# Reading a Binder Interface Edit by Edit: DUF2190 Family Protein from Moraxellaceae

Target, a DUF2190 family protein: MANTTKSAIVAVTMLAMSELIGNRFVSAKGKQATADDPIFGIVPVDAKQGESVAVEILGVGIVESGGAIERGDKVGSDAQGCAVKSETGQFIALSSASGANEPVKVLLR
Starting design, an 80-residue minibinder: HSPEEEERRAQEKLRGLLRWFRREIEKAESLEEADEVADEFRERLKNELQRPQPPNEFIFKVVQEFFRVLKEREEEIASR

All structures here are predicted, and the effect of each edit is inferred from how a prediction model scores the modelled interface; nothing has been measured.

1. With the starting design as the first parent, what do Q64Y and F67M do together on the binder's helix 3? The double mutant scores below the parent, which stays. In the parent, Phe67 packs on the target's Leu58, Gln90, Leu108 and Arg109, while Gln64 only grazes Ile39 and Gln90. Met67 keeps Arg109 alone, and Tyr64 finds no steady partner. The likely cost is the lost packing around position 67, though the two edits are not separated.

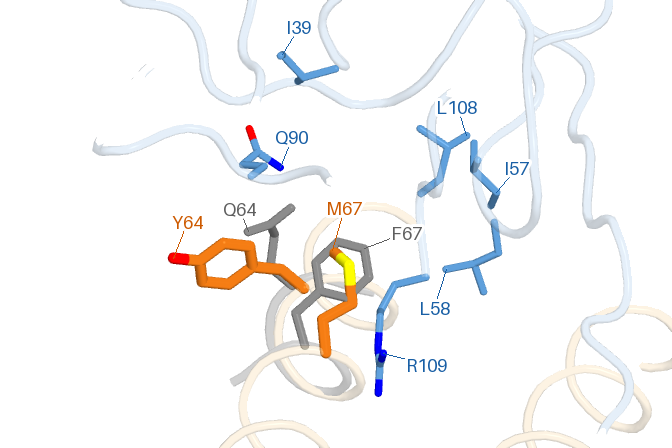
Close-up of F67M and Q64Y, with the old side chains in gray, the new ones in orange and the target's Ile39, Leu58, Gln90, Leu108 and Arg109 among the residues in blue. Each close-up shows one of several predicted models, with close polar atoms joined by dashes; the text follows the consensus of the predictions, so the two can differ.

2. What if D39H on helix 2 is paired with Q64S on helix 3? This mutant is computed to be unfavorable, and the parent is kept. Asp39 lies at the edge of the interface, lightly touching the target's Lys6, and His39 touches it just as lightly. Ser64 loses the slight contacts Gln64 had with Ile39 and Gln90. One plausible reason is charge: Asp39 is an acid beside a basic lysine, and histidine gives that up.

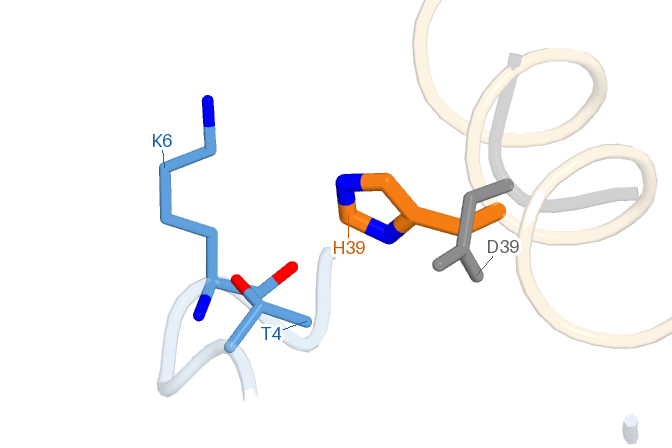
Close-up of D39H near the target's Thr4 and Lys6.

3. How does the binder respond to L49N, late in helix 2, and Q53D, in the loop that follows? It scores far below the parent, which is retained. Leu49 makes light contact with the target's Val10, Ala11, Val12 and Ile57; Gln53 packs on Val12 and Thr13 and its side chain hydrogen-bonds to the backbone of Thr13. The model no longer places the mutant reliably, so its new contacts cannot be read. Putting a polar Asn and a charged Asp beside mostly nonpolar residues may be the problem.

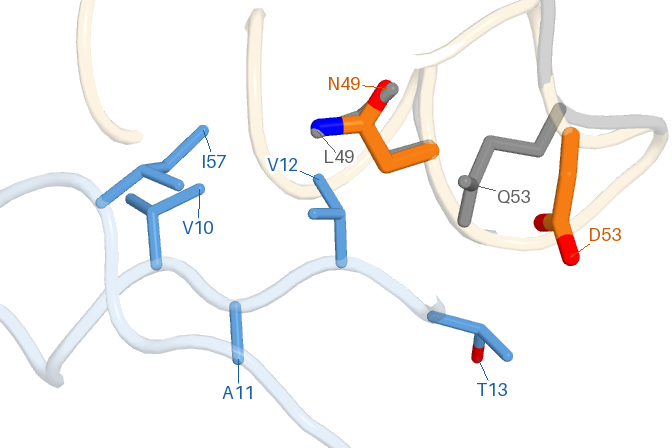
Close-up of L49N and Q53D, laid onto the earlier design's pose, beside the target's Val10, Ala11, Val12, Thr13 and Ile57.

4. Can helix 3 take F60D while helix 2 takes D35N? The pair is computed to be strongly unfavorable, and the parent stands. Phe60 packs on the target's Ala28, Pro38 and Phe40, whereas Asp35 merely brushes Met1. Again the predicted placement becomes unreliable. A charged Asp is poorly suited to the nonpolar surroundings that Phe60 occupies, which probably matters more than the change at the margin, but the pair was not split.

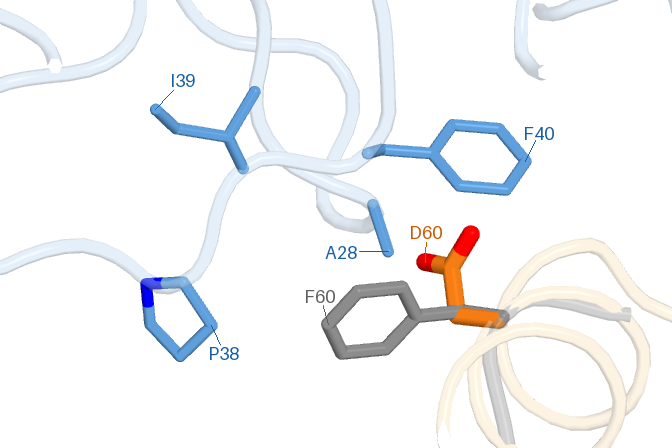
Close-up of F60D, laid onto the earlier design's pose, with the target's Ala28, Pro38, Ile39 and Phe40.

5. What follows from three edits along helix 3: I59W, F66W and L70E? The triple mutant falls far below the parent, so nothing is carried forward. Ile59 packs on the target's Val12 and Phe40, Phe66 packs on Leu58, and Leu70 lightly touches Arg109. With no dependable pose for the mutant, the edits cannot be judged singly. Two bulkier tryptophans may simply be too large for the space that Ile59 and Phe66 fill.

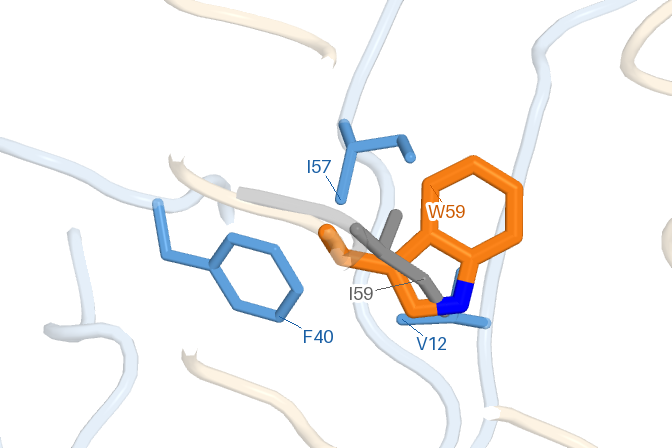
Close-up of I59W, laid onto the earlier design's pose, near the target's Val12, Phe40 and Ile57.

6. Near the start of helix 3, what do N56P and E57M bring? The mutant scores below the parent, which remains in place. Asn56 packs on the target's Met14 and Phe40 and its side chain hydrogen-bonds to the backbone of Thr13. Pro56 keeps the packing but not the hydrogen bond, which its side chain cannot make. Met57 gains packing on Ala28, while neighboring Gln53 loses its packing on Val12. The lost polar contact is a reasonable, unproven explanation.

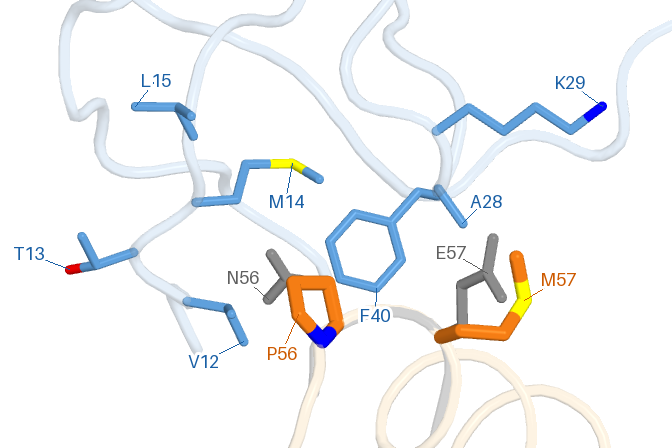
Close-up of N56P and E57M by the target's Thr13, Met14, Ala28 and Phe40.

7. What if R42F on helix 2 is joined by F66V on helix 3? This mutant is computed to be highly unfavorable, and the parent is unchanged. Arg42 packs on the target's Leu58 and Arg109 and its side chain hydrogen-bonds to Arg109's backbone, despite the like charge nearby. Phe66 packs on Leu58. The mutant has no trustworthy pose. Phe42 cannot form that hydrogen bond and Val66 is smaller than Phe, so either edit could contribute.

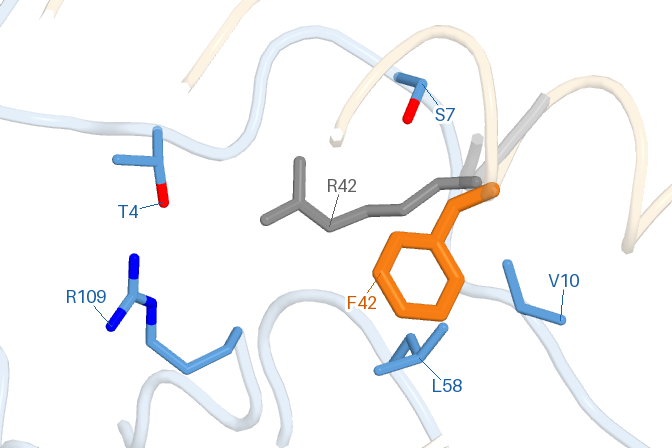
Close-up of R42F, laid onto the earlier design's pose, with the target's Ser7, Val10, Leu58 and Arg109 among the residues drawn.

8. What changes on helix 3 with N56I and V63T? The double mutant is computed to be favorable, scores above the parent and becomes the new parent. Ile56 gives up the hydrogen bond to Thr13 but packs on the target's Ala28 as well as Met14 and Phe40. Thr63 still packs on Leu58, as Val63 did. Elsewhere, Phe41 now packs on Leu58 and Phe66 on Arg109. Added nonpolar packing at 56 is a likely benefit, though V63T may share in it.

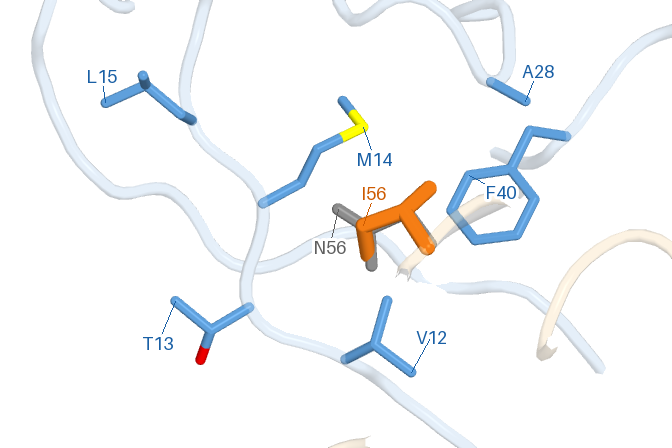
Close-up of N56I among the target's Thr13, Met14, Ala28 and Phe40.

9. With Ile56 and Thr63 now in the parent, how do Q53R in the loop and E74Q on helix 3 fare? They score far below it and are dropped. Gln53's packing on the target's Val12 and Thr13, and its hydrogen bond to Thr13's backbone, vanish with Arg53. Glu74 forms a salt bridge with Arg109; Gln74 only skims it. A neutral side chain cannot make a salt bridge, so both positions plausibly lose something useful.

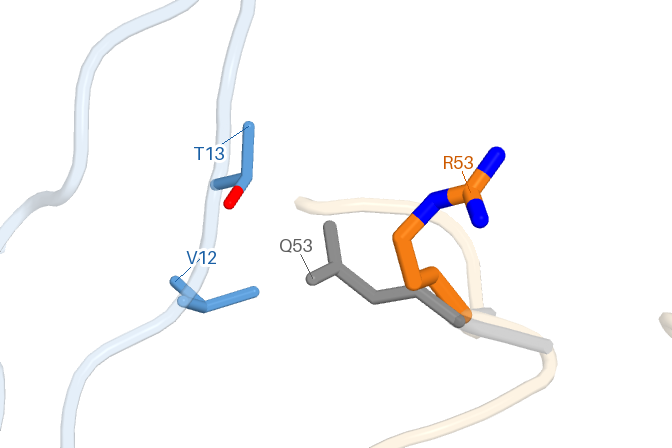
Close-up of Q53R beside the target's Val12 and Thr13.

10. What do L45F on helix 2 and F60M with F67V on helix 3 add up to? The triple mutant comes out level with the parent, so the parent is kept. Phe45 extends Leu45's packing on the target's Val10 to Ile57 and Leu58. Met60 retains only Phe40 of Phe60's three partners, and Val67 retains only Arg109. Phe41 and Arg42 also lose packing, on Leu58 and Arg109. The gains from a larger side chain at 45 may offset the losses from smaller ones elsewhere.

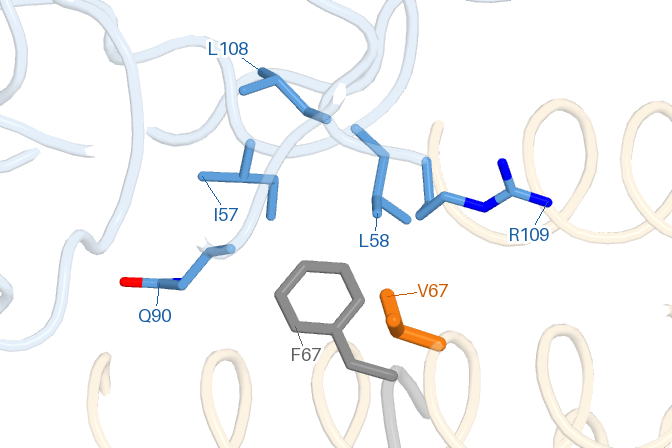
Close-up of F67V with the target's Ile57, Leu58, Gln90, Leu108 and Arg109.

11. Is F60M tolerated when it arrives with F41L on helix 2 and L70A farther along helix 3? This combination is computed to be far less favorable than the parent, which stays. Phe41 packs on the target's Leu58, Phe60 on Ala28, Pro38 and Phe40, and Leu70 just reaches Arg109. The pose is no longer reliable. All three edits trim nonpolar bulk or aromatic surface, a possible shared cause; F60M cannot take the blame alone, having appeared in a mutant that held level.

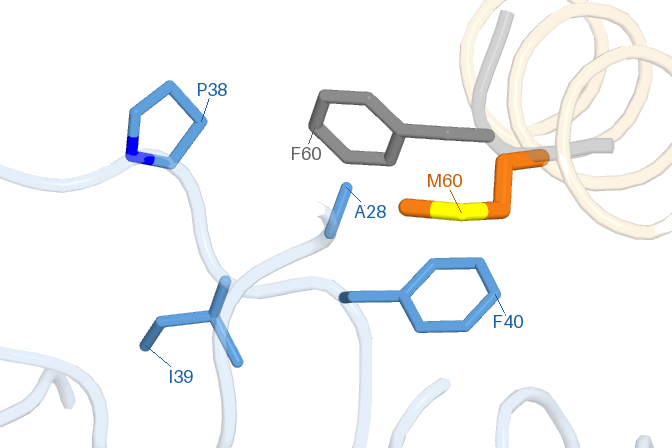
Close-up of F60M, laid onto the earlier design's pose, by the target's Ala28, Pro38, Ile39 and Phe40.

12. What results from E57M, F67I and K71E, all on helix 3? The mutant scores above the parent and replaces it. Met57 lightly touches the target's Ala28. Ile67 packs on Leu58 and Arg109, giving up Gln90. Glu71 forms a salt bridge with Arg109, where Lys71 had no steady contact. Phe41 and Phe66 lose some packing, on Leu58 and Arg109 respectively. An acid facing a basic arginine is the clearest candidate for the gain, though the edits came as a set.

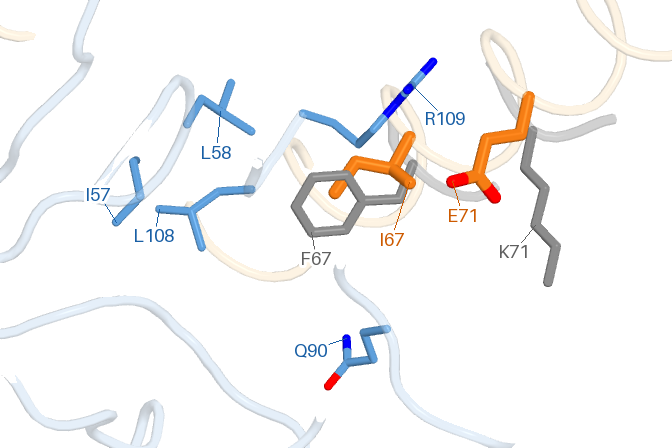
Close-up of F67I and K71E near the target's Leu58, Gln90, Leu108 and Arg109.

13. How does the new parent handle R42W on helix 2 plus I56F and T63I on helix 3? Very poorly: the mutant is computed to be strongly unfavorable and is set aside. Arg42 packs on the target's Leu58 and hydrogen-bonds to Arg109's backbone, Ile56 packs on Met14, Ala28 and Phe40, and Thr63 packs on Leu58. The mutant has no dependable placement. Three larger nonpolar side chains may crowd the site, and Trp42 cannot replace all of arginine's polar character.

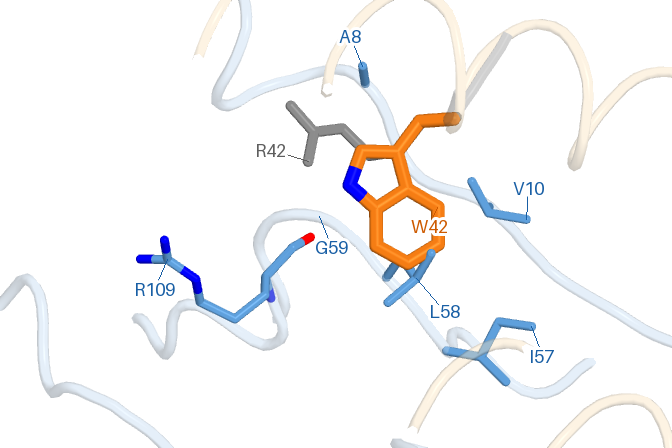
Close-up of R42W, laid onto the earlier design's pose, around the target's Val10, Leu58 and Arg109.

14. What if R42I is made while I56N restores the original residue at 56? The mutant scores far below the parent, which is retained. Ile42 packs on the target's Ser7 but loses Leu58 and the hydrogen bond to Arg109's backbone. Asn56 regains its hydrogen bond to Thr13's backbone and gives up Ala28, which Met57 now packs on. Nonpolar Ile42 has no way to make arginine's hydrogen bond, a probable part of the large drop.

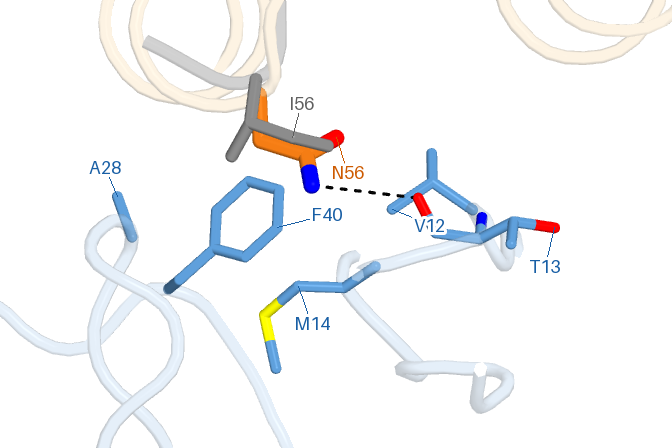
Close-up of I56N by the target's Thr13, Met14, Ala28 and Phe40.

15. Can helix 3 accept I56E together with F60L? The pair is computed to be far less favorable, leaving the parent in place. Ile56 packs on the target's Met14, Ala28 and Phe40; Phe60 packs on Ala28, Pro38 and Phe40. The predicted pose is not reliable enough to show what replaces these contacts. A charged Glu56 in such a nonpolar setting is a plausible culprit, with the loss of Phe60's aromatic ring possibly adding to it.

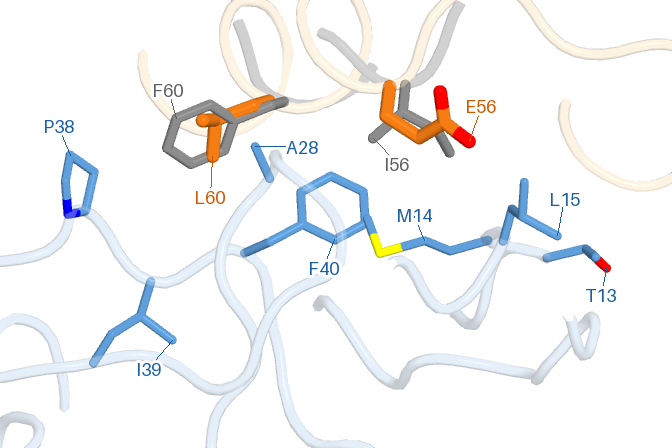
Close-up of I56E and F60L with the target's Met14, Ala28, Pro38, Ile39 and Phe40 among the residues drawn.

16. What do P52A in the loop and K61E on helix 3 do, given that neither residue steadily touches the target? The mutant scores above the parent and becomes the new one. Ala52 and Glu61 make no steady target contact either, so the contacts do not explain the gain.

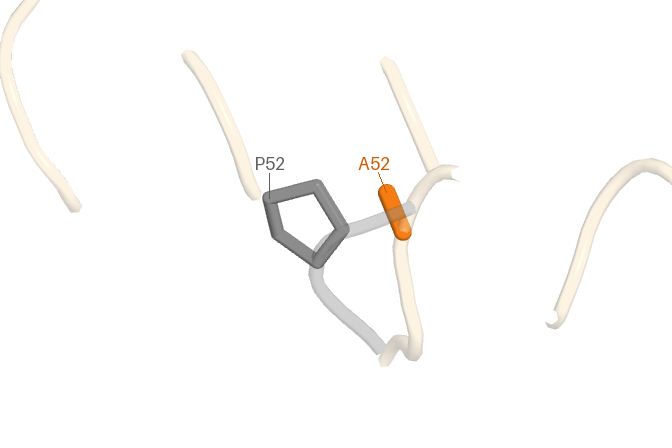
Close-up of P52A, with no target residue close enough to be drawn.

17. How do E43Y on helix 2 and I56L with E71D on helix 3 compare with this parent? The triple mutant scores below it and is not carried forward. Tyr43 packs on the target's Asn3, where Glu43 only brushed Ala8. Leu56 trades Ala28 for Val12 while keeping Met14 and Phe40. Asp71 preserves the salt bridge with Arg109, but Ile59 loses its packing on Phe40. That reduced nonpolar contact may weigh against the mutant; no single edit can be blamed.

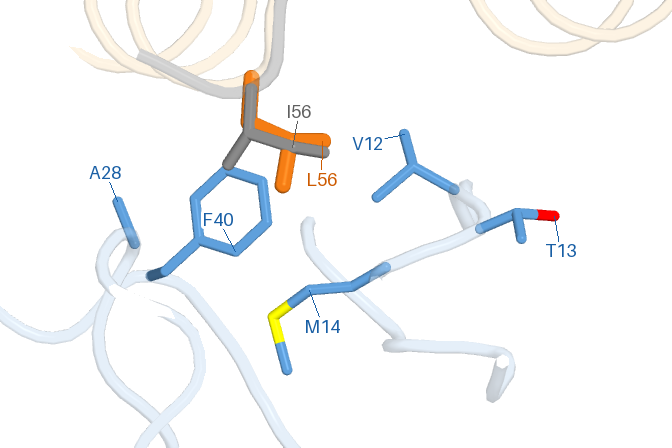
Close-up of I56L near the target's Val12, Thr13, Met14, Ala28 and Phe40.

The best design overall is the mutant from paragraph 16. It carries P52A, N56I, E57M, K61E, V63T, F67I and K71E, and is computed to be far more favorable than the starting design.

Final design: HSPEEEERRAQEKLRGLLRWFRREIEKAESLEEADEVADEFRERLKNELQRAQPPIMFIFEVTQEFIRVLEEREEEIASR

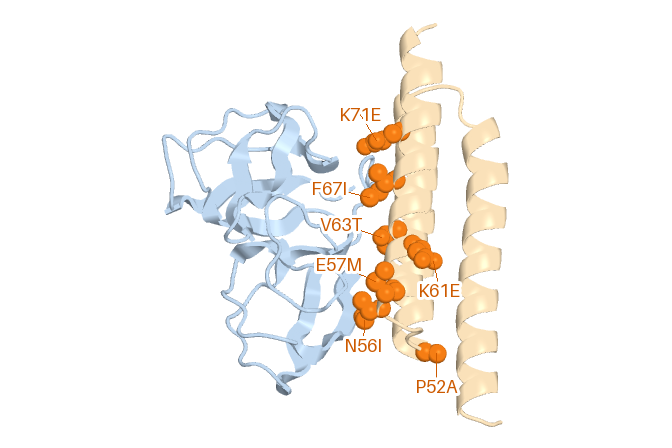
The whole final complex, with the target in pale blue, the binder in pale orange and the side chains that differ from the start as orange spheres.

What does this target want from a binder? Around its Met14, Ala28, Pro38 and Phe40, the predictions favor nonpolar side chains: Ile56, Ile59 and Phe60. Mutants with Asn, Glu, Phe or Leu in place of Ile56 all score lower, though always alongside other edits. Phe60 is best kept: Asp and Leu appear only in poor mutants, while Met is level once and far below once.

Around the target's Leu58, Phe66 and a nonpolar residue at 67 are favored. Ile67 belongs to the best design, Val67 to a level mutant and Met67 to a weaker one. Thr63 also packs here.

Polar contacts matter too. Arg42 hydrogen-bonds to the backbone of Arg109, and every mutant replacing it with Phe, Trp or Ile falls far below its parent. Gln53 does the same for Thr13, and neither Asp nor Arg appears there without a large loss. Acids suit the target's Arg109, which Glu71 and Glu74 both engage through salt bridges, and Asp39 suits Lys6.

So the predictions advise against charge in the nonpolar patch, against swapping Arg42 for a nonpolar residue, and against neutralizing the acids that face Arg109. Because every mutant combines edits, these are well-supported leads, not isolated effects.